Mutations at the interface of a minibinder with a DUF3037 domain-containing protein

The target is a DUF3037 domain-containing protein, and the sequence used may represent only one of its domains.

Target sequence: MSDKFLYEYAVLRIVPRVEREEFINAGVVLYCPSRGFLSCCIELDPQRLRALCAETDPAEVQAYLDAFRQICVGNRQCGSPIAALPAASRFRWLTATRSTVLQTSRVHPGFCTDPGETLRMLFEQQVK

Starting minibinder, 79 residues: MRLEEYLELPREEFRRMGVVEVRYYYKDGFAHVYFYFKDGSRRKAVYRVREGQELSDELMERIYNHVQMMYHVFLLKNQ

In silico complex, binder last:
């Protein structure tokens, strides 16, 4: 019988005009505590962003996504005190409710045998 | 505390995160808030808050959380 591990994930959303609640998906973040796993897959589609809101600066959006990734991996060299926190704290901070250009979906639980493969599958399903 | 009071005096904590000015306006039940950083950039958040509305503790914490993320973006762009 294969071992299954509880995980949680959220989808990263780019919301150029927050008050309109329109968005495109740009990534997935996944946390599997029993396997010590916290990682994300991120890809901004510039054509979809431009179609949604041509006024939005893609470089600024990418900077938010880069900041998200650095905190997710726990890179202390980025200068953020959040990046030095335990993975559980980093995941909760990353997925907290926001009303800026970078937001996440609600957190969804699941069970997996391989969190890395699960992250890749969710990314293909939700972002590509 | 009202949004205007919370934002009018950028606290020591916002200044430590590089914020030099905050501007905002209200439209159609939303507060559109712009945080200006010491490198000349600005970043936006939008809150479902009407003028004169008391902020909950949760919303004040959320605003602080937003400035923390904007600070991380500022740090990355100024490496």

The target's site includes a helical stretch from E60 to I71, the nearby Q77 to I82, the pair V18 and E19, and W93 with the following loop from A96 to T100. From here on, target residues are labelled as such, and all others belong to the binder. The starting design meets the site with its second and third strands and its third helix. Every structure and binding effect described here is predicted by computation, and none is measured.

The first variant, V46L+L75A, scores far below the starting design. In the starting model, V46 on the third strand rests against target V18 and pairs its backbone with target S99, while L75 on the third helix covers target G79. The variant yields no reliable bound arrangement. A longer side chain could disturb the strand pairing and a shorter one could uncover the glycine, but the two effects cannot be separated.

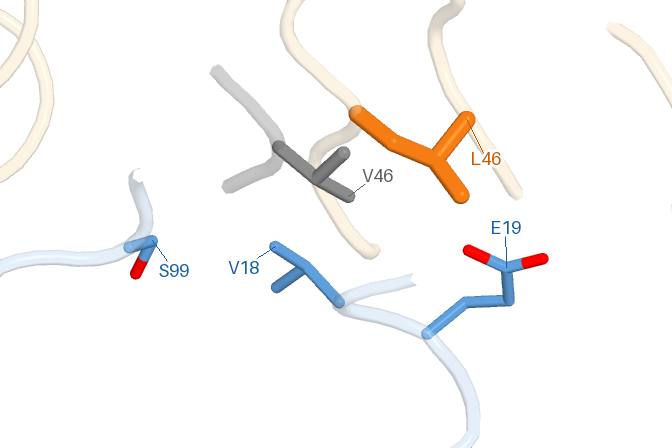
V46L near target V18, E19 and S99, with the old side chain in gray, the new one in orange and target residues in blue. Here and below, any dashes link polar atoms that lie close in one sampled model; the text counts only contacts that most of the models share.

With Y47->F, predicted affinity falls sharply. Y47, on the third strand, only grazes target S99. Phenylalanine sits more closely against it, but V46 loses its backbone pairing with that serine, and H66 loses both its hydrogen bond to the serine's backbone and its contact with target R98. Removing the hydroxyl may shift the ring enough to unsettle these neighbors.

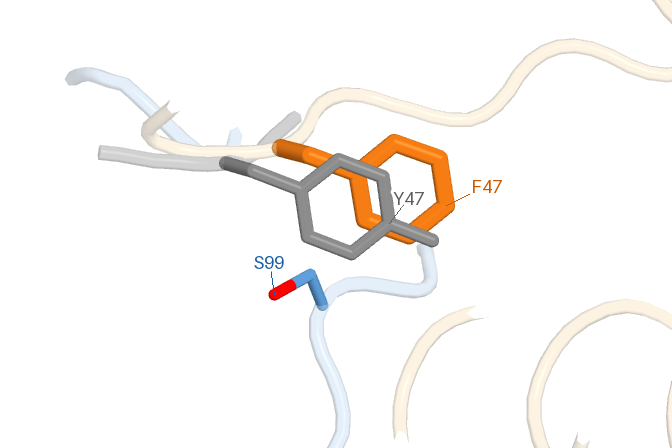
Y47F beside target S99.

F30->W+H32->Y scores above the starting design and becomes the running best. Both positions lie on the second strand and lean on target E19 before and after the change. Tyrosine adds a hydrogen bond to the glutamate, whose carboxylate suits a hydroxyl donor, and tryptophan offers a broader ring. Either could account for the gain.

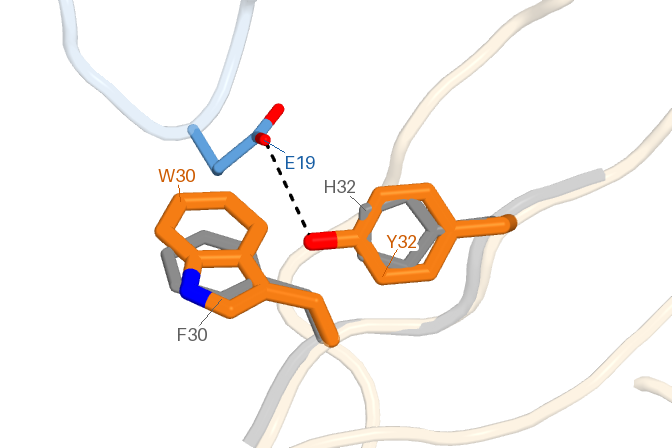
F30W and H32Y around target E19.

R43->F+R62->Y is expected to be a much weaker binder than the running best. On the third strand, R43 gives up a salt bridge to target E60, and its replacement lies against target Y64. On the third helix, Y62 keeps the arginine's contacts with target T97 and R98 and adds a hydrogen bond to the backbone of target S99. These new contacts apparently do not make up for replacing two flexible, charged side chains with rings.

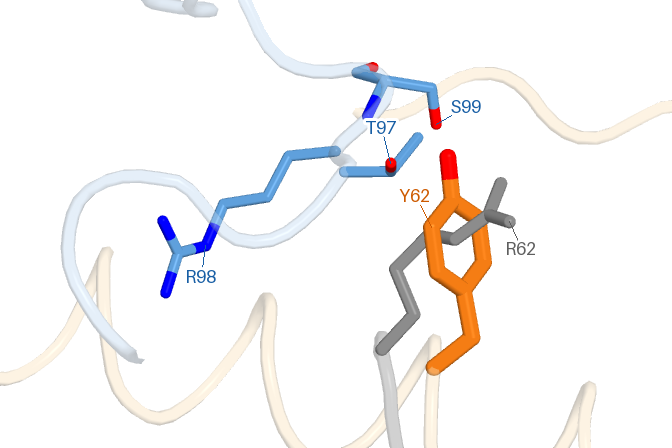
R62Y with target T97, R98 and S99.

R43->F alone scores below the running best. Phenylalanine again trades the salt bridge for contact with target Y64, and K77 also loses its salt bridge to target E60, leaving that acid without either partner. Positive charge appears to matter here. The milder loss suggests that R62->Y added to the previous variant's decline.

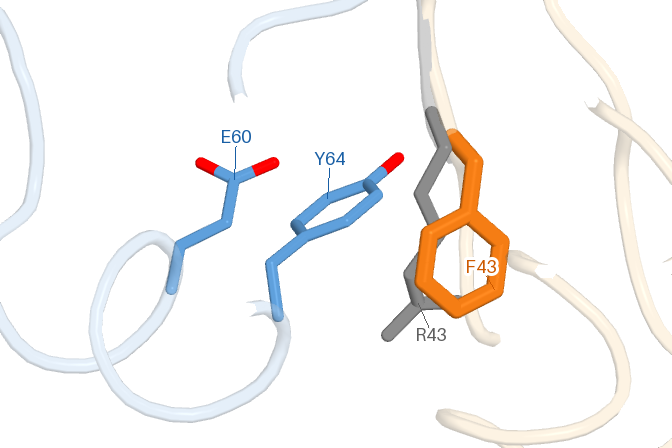
R43F near target E60 and Y64.

Predicted affinity falls steeply with K44->E+V73->S. Position 44, on the third strand, only brushes target T100 with either side chain. Serine at 73, on the third helix, still meets target A63 and Y64, but puts a hydroxyl where valine offered a nonpolar surface. The salt bridge from R43 to target E60 also disappears. Poorer hydrophobic packing and the charge reversal next to R43 are both plausible causes.

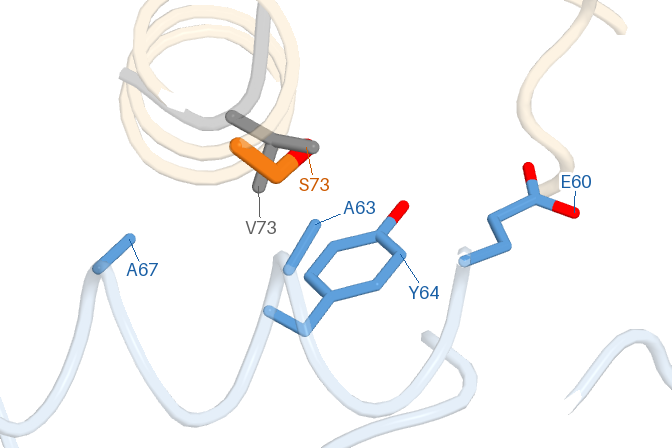
V73S with target E60, A63, Y64 and A67.

V46->I+Y47->F scores far below the running best. Isoleucine keeps the contact with target V18 but loses the backbone hydrogen bonds to target S99. F47 again settles against that serine, while H66 loses its hold on target R98 and S99. Because Y47->F alone caused similar disruption in the starting design, the isoleucine is not necessarily responsible.

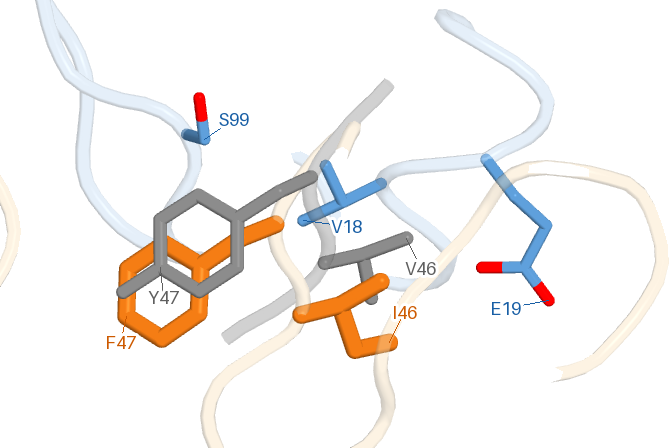
V46I and Y47F near target V18, E19 and S99.

R43->I is expected to bind far more weakly than the running best, and no dependable pose is found. Like phenylalanine, isoleucine cannot form a salt bridge with target E60. It may fare worse because its short, branched side chain is less able to reach target Y64 in compensation.

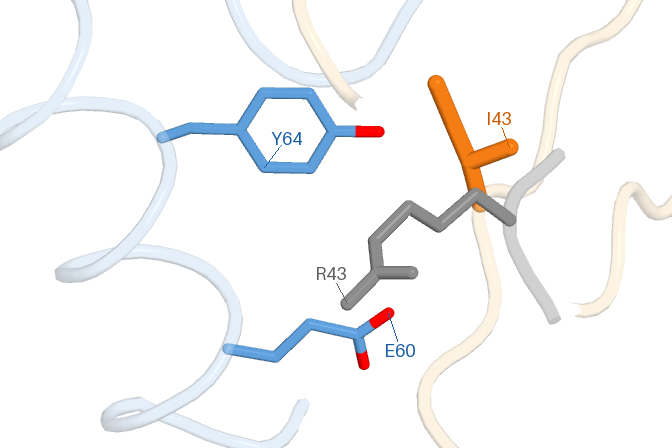
R43I near target E60 and Y64.

With Q79->F, predicted affinity falls by a wide margin. The glutamine at the binder's C-terminus has no persistent target contact, and phenylalanine only skims target Q77 and C78. Meanwhile H72, on the third helix, exchanges hydrogen bonds with target A67 and Q70 for contacts with target S80 and I82. The ring may displace the helix end, though these contacts do not clearly explain so large a loss.

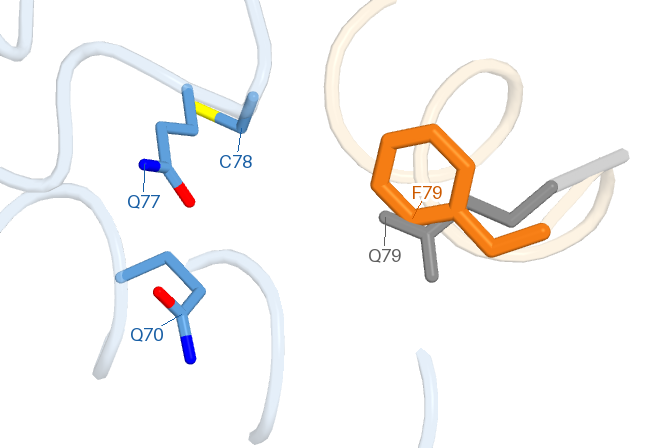
Q79F near target Q70, Q77 and C78.

R62->K scores below the running best. Lysine retains the positive charge and the contacts with target T97 and R98, and the only loss is a distant contact between H72 and target Q70. Arginine's flat guanidinium group may fit this loop better, but the contacts leave the reason open.

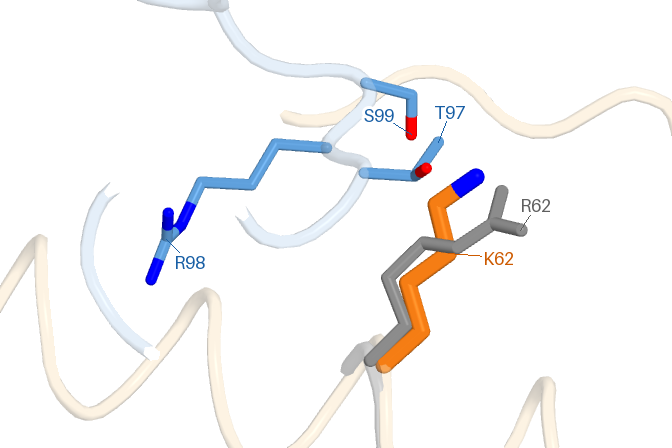
R62K with target T97, R98 and S99.

Reverting Y32->H leaves predicted affinity about the same, and Y32 is retained. Histidine loses the hydrogen bond to target E19 and makes only slight contact with it, while R62 gains a hydrogen bond to target S99 and N65 one to target W93. The tyrosine's bond thus seems dispensable, which tentatively points to W30 as the source of the earlier gain.

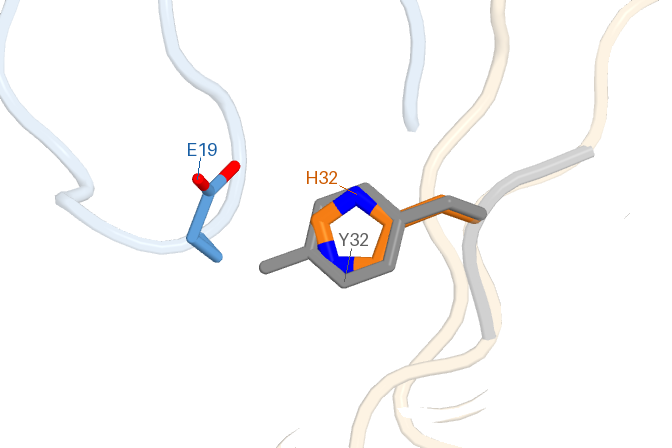
Y32H beside target E19.

K77->Y is expected to be a much weaker binder than the running best. Near the end of the third helix, tyrosine preserves the contact with target A63 but cannot replace the salt bridge to target E60, and R43 loses its own bridge as well. As with R43->F, removing one basic residue undoes both ion pairs, suggesting that they support each other.

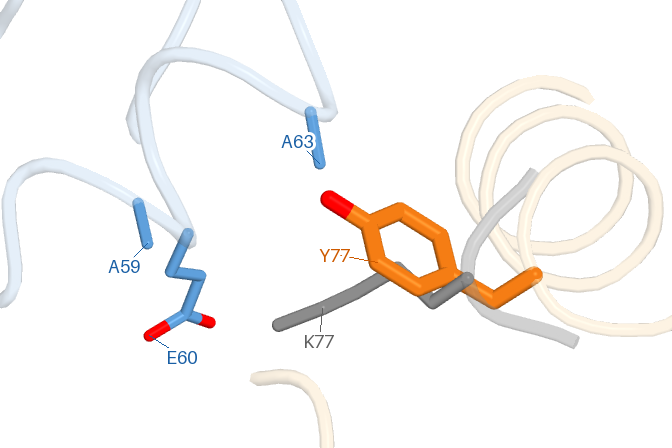
K77Y with target A59, E60 and A63.

W30->A+H72->W scores level with the running best and is not carried forward. Alanine has no lasting contact with target E19, and Y32 loses its hydrogen bond there, although K44 gains a salt bridge to it. H72 had hydrogen-bonded to target Q70 and the backbone of target A67. Tryptophan instead spreads across target I71, S80, P81, I82 and W93 and bonds to the backbone of target G79. A gain at one position could be masking a loss at the other.

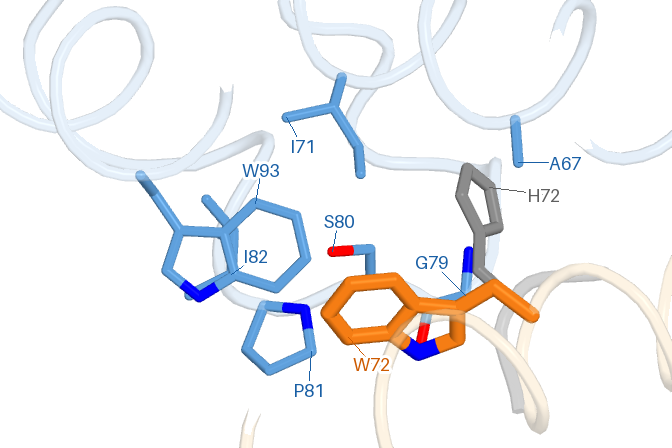
H72W among target A67, I71, G79, S80, P81, I82 and W93.

With H72->A, predicted affinity rises, and this variant becomes the running best. Alanine gives up the histidine's hydrogen bonds and only lightly touches target A67, I71 and S80. Elsewhere, R43 gains contact with target Y64, Y47 with target S99, and R62 forms a hydrogen bond to that serine, although V46 loses one of its bonds to it. Alanine favors helices and spares the cost of burying a polar ring, which may let the binder seat better. Size alone is an uncertain explanation, since the variant carrying tryptophan was tolerated.

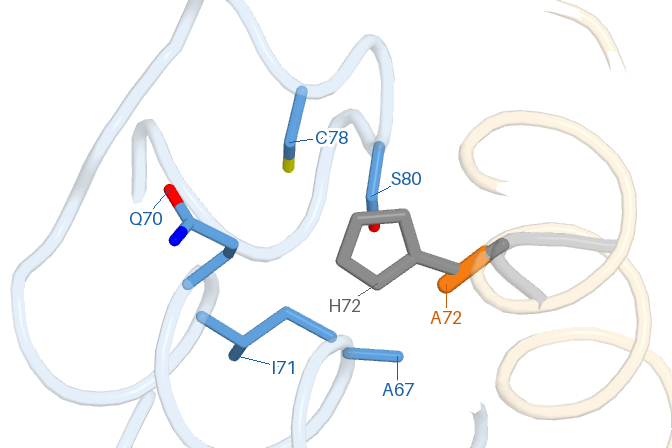
H72A with target A67, Q70, I71, C78 and S80.

L76->Y is expected to bind about as well as the running best, so leucine stays. On the third helix, L76 lies against target D66 and A67. Tyrosine lies against target A63 and D66 and hydrogen-bonds to the aspartate, while M69 loses contact with target F68 and R62 its bond to target S99. The gains and losses may roughly cancel.

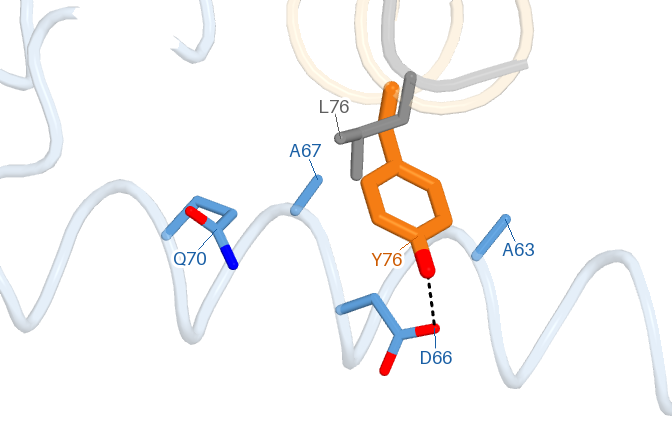
L76Y with target A63, D66, A67 and Q70.

N65->Q+Q79->M makes no appreciable difference to predicted affinity and is not kept. N65, on the third helix, only grazes the target, whereas the longer glutamine rests on target W93 and hydrogen-bonds to target R98. Methionine firms up the terminal contact with target C78. These added contacts bring no evident benefit together, though flexible methionine seems easier to accommodate than phenylalanine was in the earlier background.

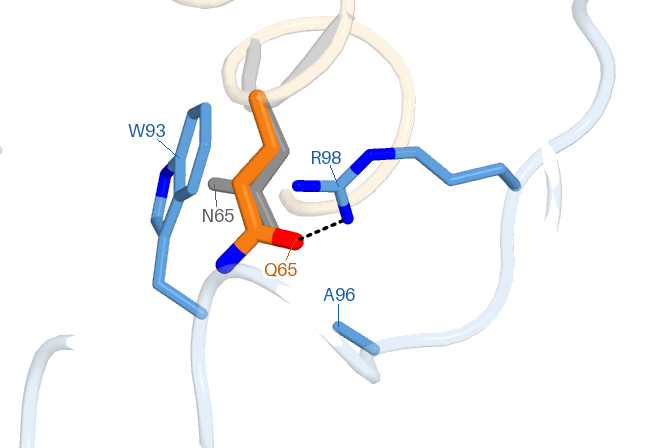
N65Q near target W93, A96 and R98.

The best design overall carries F30->W+H32->Y+H72->A. It scores above the starting design, and its interface is predicted with confidence.

Final sequence: MRLEEYLELPREEFRRMGVVEVRYYYKDGWAYVYFYFKDGSRRKAVYRVREGQELSDELMERIYNHVQMMYAVFLLKNQ

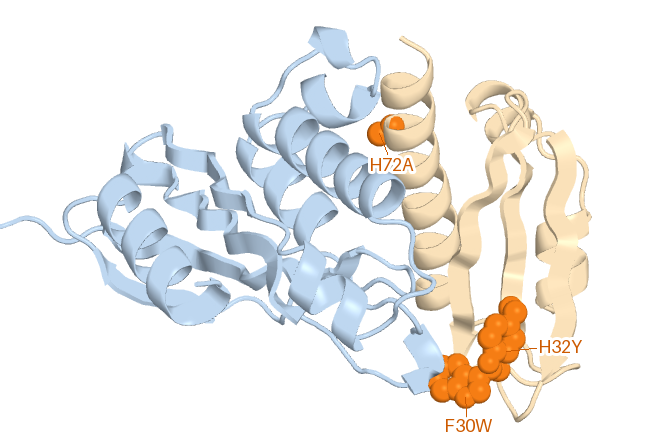
The final complex, with the target in pale blue, the binder in pale orange and side chains that differ from the start as orange spheres.

The predictions favor a binder that offers target E60 two basic side chains, R43 and K77, and keeps the backbone of V46 paired with target S99. Around that loop they favor tyrosine at 47 and arginine at 62, with H66 supplying a further hydrogen bond. Nonpolar M69, V73, L75 and L76 cover the target's helical stretch and target G79, while Q68 bonds to target W93, although most of these were not varied singly. Aromatic residues at 30 and 32 suit target E19, and alanine is preferred to histidine at 72. The changes to avoid are uncharged replacements at 43 or 77, phenylalanine at 47 or 79, and lysine at 62. Larger residues at 46 and serine at 73 warrant caution, but appeared only alongside other mutations. Added contacts alone do not reliably raise predicted affinity, especially when they come at the expense of the ion pairs or the backbone pairing.